# Fitting a minibinder to the helical surface of YdbL

The site on YdbL, a probable chaperone-like protein from Escherichia coli, posed a problem of mixed chemistry. Its helices displayed nonpolar side chains among lysines, arginines and acidic groups, so a binder had to cover greasy surface while leaving nearby charges paired or exposed to water.

Target sequence: LTLDEARTQGRVGETFYGYLVALKTDAETEKLVADINAERKASYQQLAKQNNVSVDDIAKLAGQKLVARAKPGEYVQGINGKWVRKF

Starting minibinder, 92 residues: SLSKKELFKEVEKILKGLRKELLKIYKEKKGKGEAKETEEDALKMYQAARKILFKEARESDDPDEALEKARKFAEIAIRIMFPDDVENFPNQ

Here is the predicted structure of the unmutated complex.
Amino acid sequence: LTLDEARTQGRVGETFYGYLVALKTDAETEKLVADINAERKASYQQLAKQNNVSVDDIAKLAGQKLVARAKPGEYVQGINGKWVRKF
Amino acid sequence: SLSKKELFKEVEKILKGLRKELLKIYKEKKGKGEAKETEEDALKMYQAARKILFKEARESDDPDEALEKARKFAEIAIRIMFPDDVENFPNQ
């Protein structure tokens, strides 16, 4: 399972805090989300350390970009935390 | 050293610069047919950075340090939103 396939199939969603959420409970989807989020967290930690800023703040900026780059039909987190299919 | 009031004024200047730079880069990419983002997306990045920087400024016990972090954070926001071809920010 690739991330692009999971996005297209509605199995994952982007959050405003820079991490994926599994929208399905199957083991394959949960493993993909865990693997991607571990890689993201490592990247955020490196940037945070290099620039003396919090990991959480870096992740929030990354979340804005990732939500912005989501393609039509992919899921993103809405203003009040609800999942919205991007248009 | 900076007062808290002076810190807030300097953070506002940084945020004005960030907004201008994000919109400038967006317009340059749009003019080349390369924009993957919308103008609204660039403004949302600015608003997220604004919320974070004022929170950090309010909570800081060291205004001079907070100002220096705010400058770096604004630069990071630009690089995250519009990475160059060799940037290795999370693409996934």

All structures and binding effects were predicted by computer, and none was measured. At the start, binder helices 2 and 3 lay around target Leu61, while the C-terminal tail reached target Leu47, Tyr44 and Arg40. Each design was compared with the reference, meaning the best sequence so far, initially the starting one.

## 1. p.Ala48Gln/p.Gln92Glu

Binder Ala48, in helix 2, rested against target Gln64, while the terminal Gln92 touched target Leu3 and made a backbone hydrogen bond with Arg40. The two mutations were predicted to be damaging and were dropped. Both new residues kept these contacts, although binder Pro90 left target Tyr44. The contacts offered no clear explanation, and neither mutation could be blamed alone.

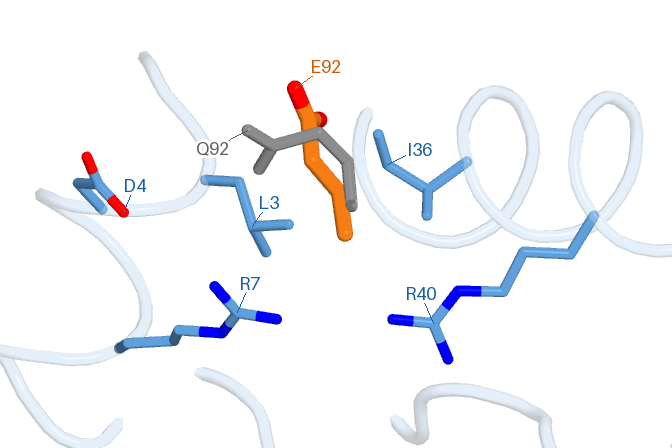
The p.Gln92Glu site, with the old side chain gray, the new one orange, and target residues including Leu3 and Arg40 blue. The close-ups each come from a single predicted structure, whose polar contacts are dashed; the description keeps to bonds found in a majority of the models.

## 2. p.Ala48Asn

Here the alanine facing target Gln64 was replaced alone. The change was predicted to be severely damaging, and the reference stood. Asn48 still touched Gln64 and hydrogen-bonded to the backbone of target Lys60, but binder Ile80 lost target Ala62, and binder Phe89 lost target Leu47. A larger, polar group probably fitted poorly here, disturbing packing worth more than the added bond.

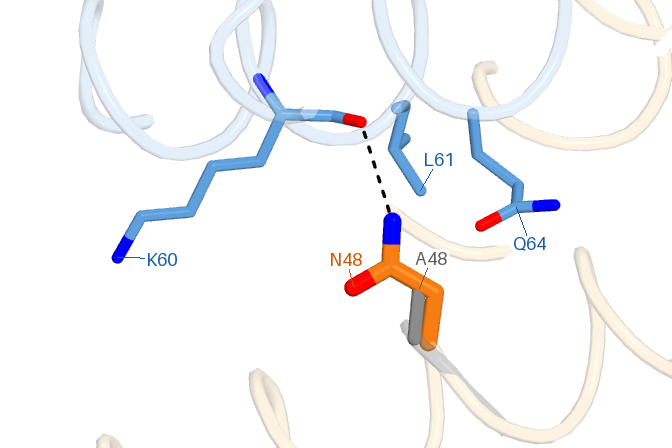
The p.Ala48Asn site with target Lys60, Leu61 and Gln64.

## 3. p.Pro90Thr

In the binder's tail, Pro90 lay against target Tyr44 and formed a backbone hydrogen bond with Lys65. Threonine was predicted to be tolerated, but was not adopted. It simply leaned on target Lys65, which gained a salt bridge to binder Glu37 and contacts with Met45 and Met81. These gains may have balanced the losses.

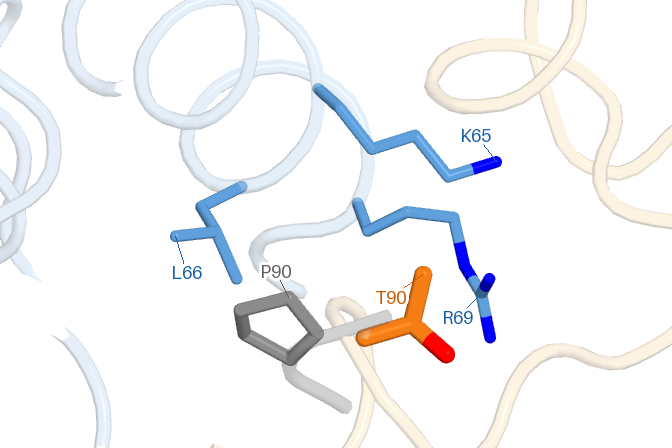
The p.Pro90Thr site with target Lys65, Leu66 and Arg69, the old binder superimposed on the new pose.

## 4. p.Phe73Leu

Phe73, in binder helix 3, covered target Val53, Asp57 and Leu61. Predicted to be advantageous, the leucine variant became the reference. Leu73 kept Val53 and Asp57 but gave up Leu61, which binder Ile52 now reached, and binder Met45 gained target Lys65. A smaller hydrophobic side chain may have let helix 2 settle more closely.

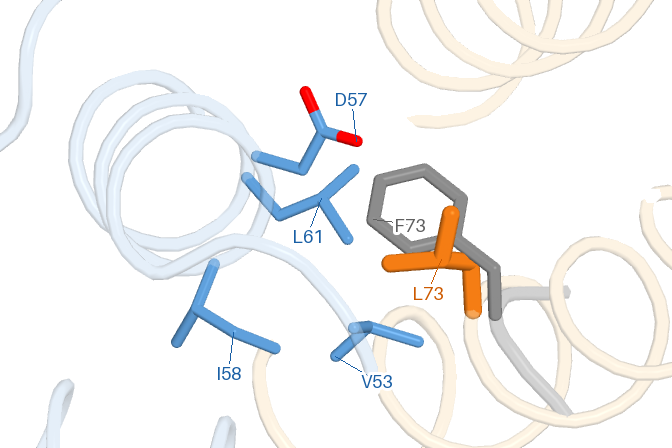
The p.Phe73Leu site with target Val53, Asp57, Ile58 and Leu61.

## 5. p.Glu56Lys/p.Met81Tyr

Binder Glu56, in helix 2, sat beside the similarly charged target Asp57, and Met81, in helix 3, touched target Lys65. The pair was predicted to be tolerated, leaving the reference unchanged. Lys56 formed a salt bridge with Asp57, while Tyr81 kept Lys65 and added a backbone hydrogen bond with target Arg69. Packing lost at binder Met45 and Leu73 perhaps offset the better charge match.

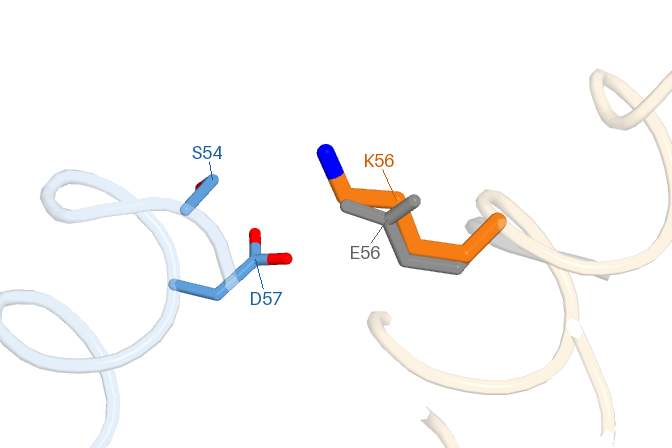
The p.Glu56Lys site with target Ser54 and Asp57.

## 6. p.Ala49Tyr/p.Gln92Ile

Ala49, in binder helix 2, only grazed target Leu61, and binder Gln92 touched target Leu3. The predicted effect was neutral, and neither mutation was kept. Tyr49 lay against target Leu61 and Gln64 and hydrogen-bonded to the Leu61 backbone, whereas Ile92 had no lasting partner. The binder shifted and its Met45 lost Leu61, suggesting that one set of contacts was traded for another.

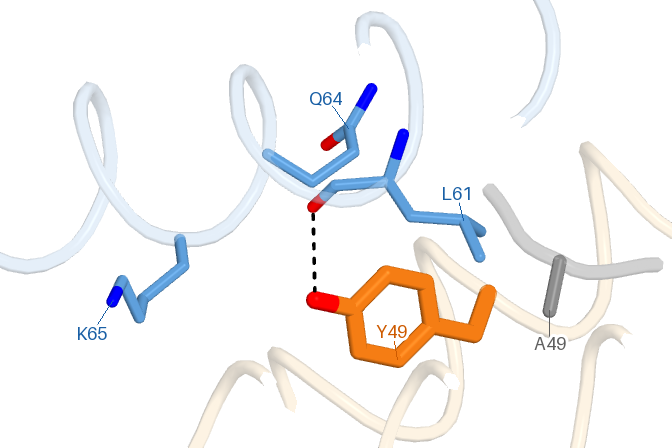
The p.Ala49Tyr site with target Leu61, Gln64 and Lys65.

## 7. p.Glu37Asp/p.Glu56Arg

The binder's loop residue Glu37 touched target Arg69, and its Glu56 adjoined target Asp57. These replacements were predicted to be tolerated, without displacing the reference. Asp37 and Arg56 each formed a salt bridge with the respective partner. Such pairs often gain little over hydrated charges, which may have applied here.

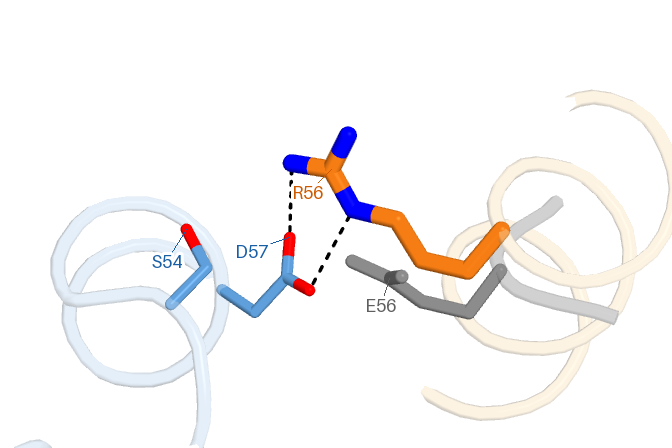
The p.Glu56Arg site with target Ser54 and Asp57.

## 8. p.Ala66Gly/p.Pro83Lys

Ala66, in binder helix 3, had no persistent target contact, and Pro83, in the tail, brushed target Lys65. The prediction was neutral, so the reference remained. Neither new residue engaged the target steadily, which probably limited their effect. Backbone hydrogen bonds appeared at binder Met81, Val86 and Glu87, while some helical packing disappeared.

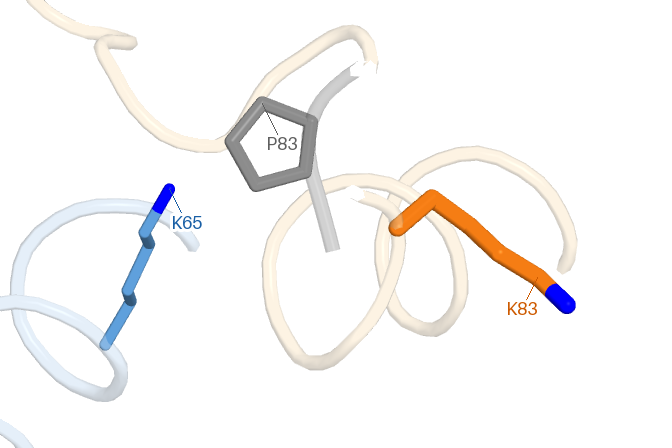
The p.Pro83Lys site with target Lys65.

## 9. p.Met81Gln/p.Phe89Leu

Binder Met81 leaned on target Lys65, and the tail's Phe89 covered target Tyr44 and Leu47. Together the mutations were predicted to be slightly advantageous, and both entered the reference. Gln81 made a backbone hydrogen bond with Lys65, while Leu89 scarcely reached Leu47. Binder Pro90 regained Tyr44, and binder Glu37 paired with Lys65. The benefit may have come from this rearrangement, but could not be assigned to either mutation.

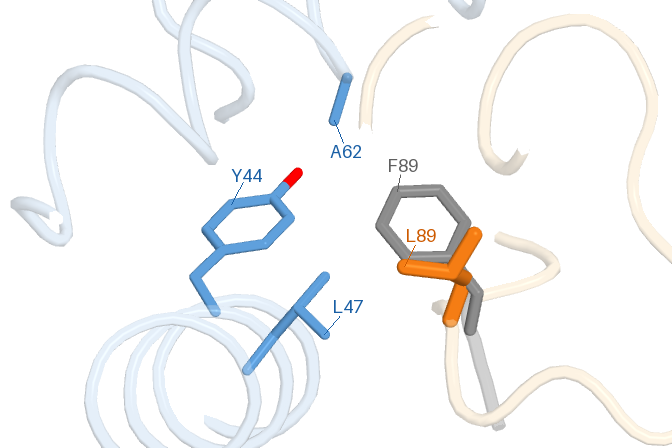
The p.Phe89Leu site with target Tyr44, Leu47 and Ala62.

## 10. p.Glu56Tyr/p.Asn88Thr

Binder Glu56 still faced target Asp57, and Asn88, in the tail, hydrogen-bonded to target Gln46. This design was predicted to be tolerated and was not carried forward. Tyr56 hydrogen-bonded to Asp57, while Thr88 lost Gln46 and only skimmed target Leu47. Removing the like-charge pairing again brought no net gain, suggesting that it cost little, although accompanying mutations could have masked a benefit.

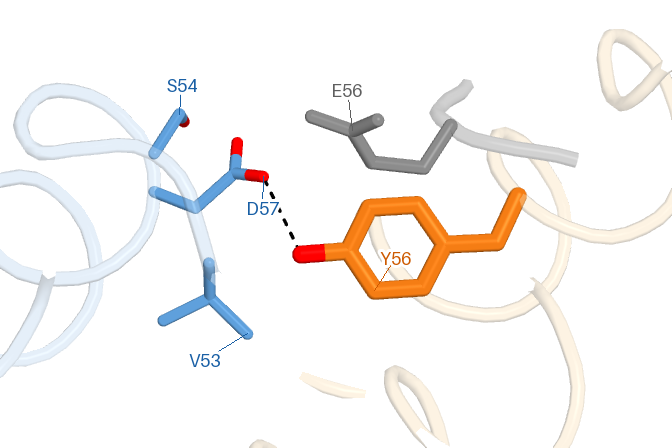
The p.Glu56Tyr site with target Val53, Ser54 and Asp57.

## 11. p.Lys69Ser/p.Leu89Tyr

Lys69, in binder helix 3, rested on target Val53, and binder Leu89 had marginal contact with target Leu47. With both changed, predicted binding was about the same, and the reference held. Ser69 only grazed target Asn52 and Val53, whereas binder Tyr89 and Pro90 both met Leu47. Closer tail packing may have compensated for the shortened side chain.

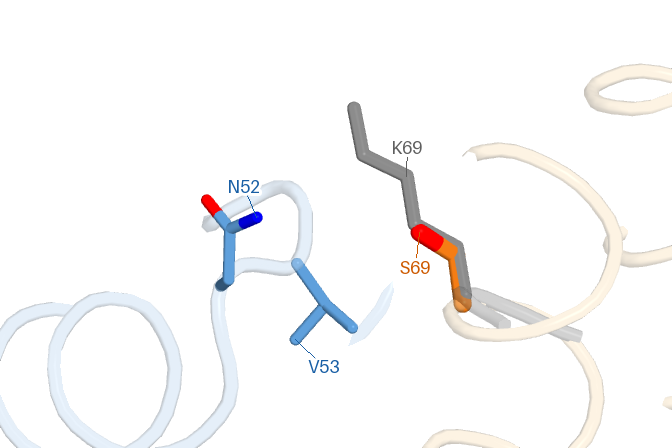
The p.Lys69Ser site with target Asn52 and Val53.

## 12. p.Arg79Phe/p.Pro90Phe

Arg79, in binder helix 3, lightly touched target Leu47 and Asn51, while binder Pro90 sat against target Arg40 and Tyr44. The two phenylalanines were predicted to be damaging and were discarded. Phe79 found no stable partner, Phe90 moved to target Ala62, and binder Gln92 left target Leu3 and Ile36. An unburied ring or a displaced tail could have been responsible.

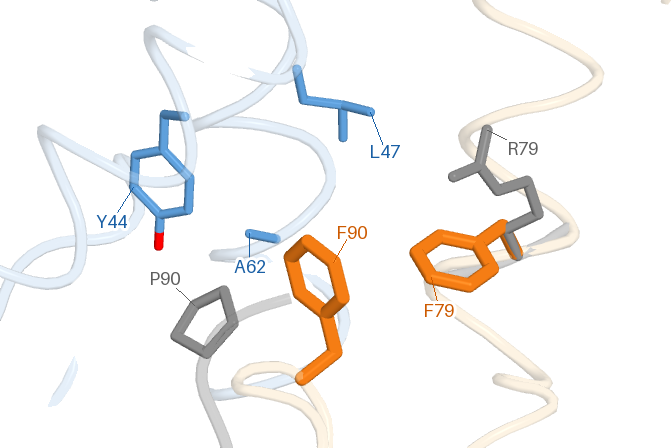
The p.Arg79Phe/p.Pro90Phe sites with target Tyr44, Leu47 and Ala62, the old binder superimposed on the new pose.

## 13. p.Met45Tyr/p.Ile80Glu

Met45, in binder helix 2, touched target Leu61, Gln64 and Lys65, and Ile80, in helix 3, covered target Leu61, Ala62 and Lys65. Replacing both was predicted to be damaging, so the reference stayed. Tyr45 retained its partners, but Glu80 kept only Lys65, forming a salt bridge. The pose shifted, and binder Ala77 also lost Leu61. Introducing charge into a nonpolar patch was a plausible cause, though the bulkier tyrosine may have contributed.

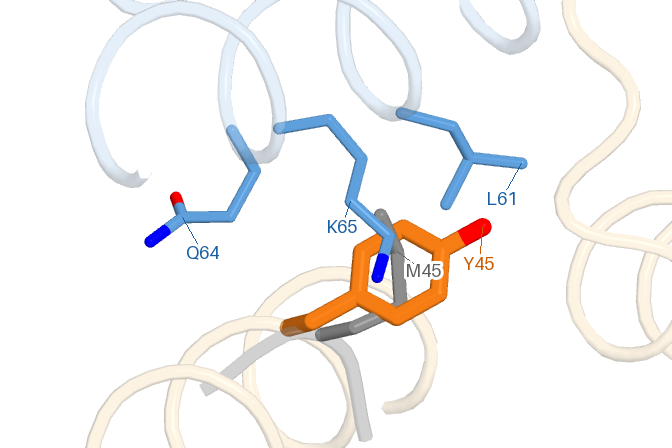
The p.Met45Tyr site with target Leu61, Gln64 and Lys65.

## 14. p.Pro83Ala/p.Asp84Glu

Near the base of the binder's tail, Pro83 brushed target Lys65 and Asp84 lacked a regular partner. This pair, predicted to be slightly advantageous, was taken into the reference. Ala83 made a backbone hydrogen bond with Lys65 as binder Gln81 lost its own, and Glu84 hardly reached that lysine. Binder Val86 gained target Arg40, Ser43 and Tyr44. Removing the proline ring may have freed the tail to settle, but neither mutation was tested alone.

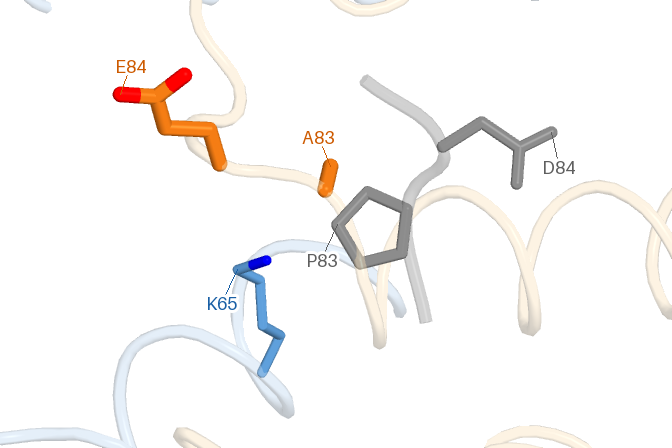
The p.Pro83Ala/p.Asp84Glu sites with target Lys65.

## 15. p.Asp41Tyr

Asp41, in binder helix 2, touched target Ala68. Tyrosine was predicted to be tolerated and was not retained. It kept Ala68 and reached target Arg69, but this extra contact was perhaps too peripheral to matter.

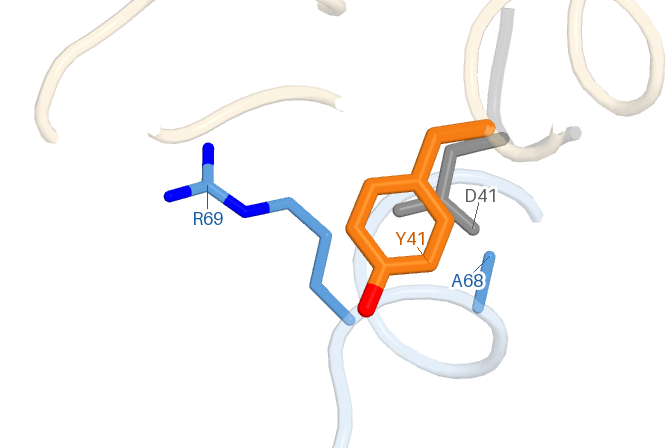
The p.Asp41Tyr site with target Ala68 and Arg69.

## What the predictions favored

Design 14 was the best overall, carrying p.Phe73Leu/p.Met81Gln/p.Pro83Ala/p.Asp84Glu/p.Phe89Leu. It was predicted to be far better than the start, and its interface was modelled with confidence.

Final sequence: SLSKKELFKEVEKILKGLRKELLKIYKEKKGKGEAKETEEDALKMYQAARKILFKEARESDDPDEALEKARKLAEIAIRIQFAEDVENLPNQ

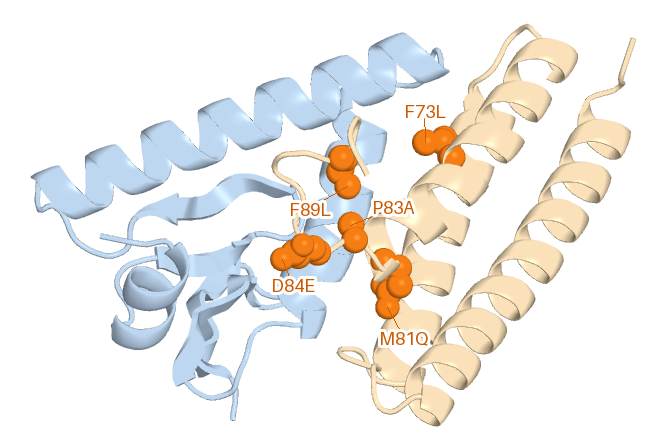
The whole final complex, with the target pale blue, the binder pale orange, and side chains differing from the start as orange spheres.

The predictions favored a nonpolar core, with binder Met45, Ile52, Ala77 and Ile80 around target Leu61, and binder Ile76 against target Leu47, Asn51 and Ile58. Modest size suited two nearby binder positions: alanine at 48, facing target Gln64, and leucine rather than phenylalanine at 73, facing target Val53.

In the favored tail, Ala83 made a backbone hydrogen bond with target Lys65, and Val86 and Leu89 did so with target Ser43. Binder Val86, Leu89 and Pro90 gave nonpolar cover to target Tyr44 and Leu47. Acidic binder residues Glu37 and Glu87 paired with target Arg69 and Arg40, respectively, whereas designs adding a salt bridge to target Asp57 gained nothing overall.

The predictions argued most clearly against a larger polar residue at binder position 48. With less certainty, because the mutations came in pairs, they also disfavored phenylalanines at 79 and 90, and tyrosine at 45 combined with a charge at 80.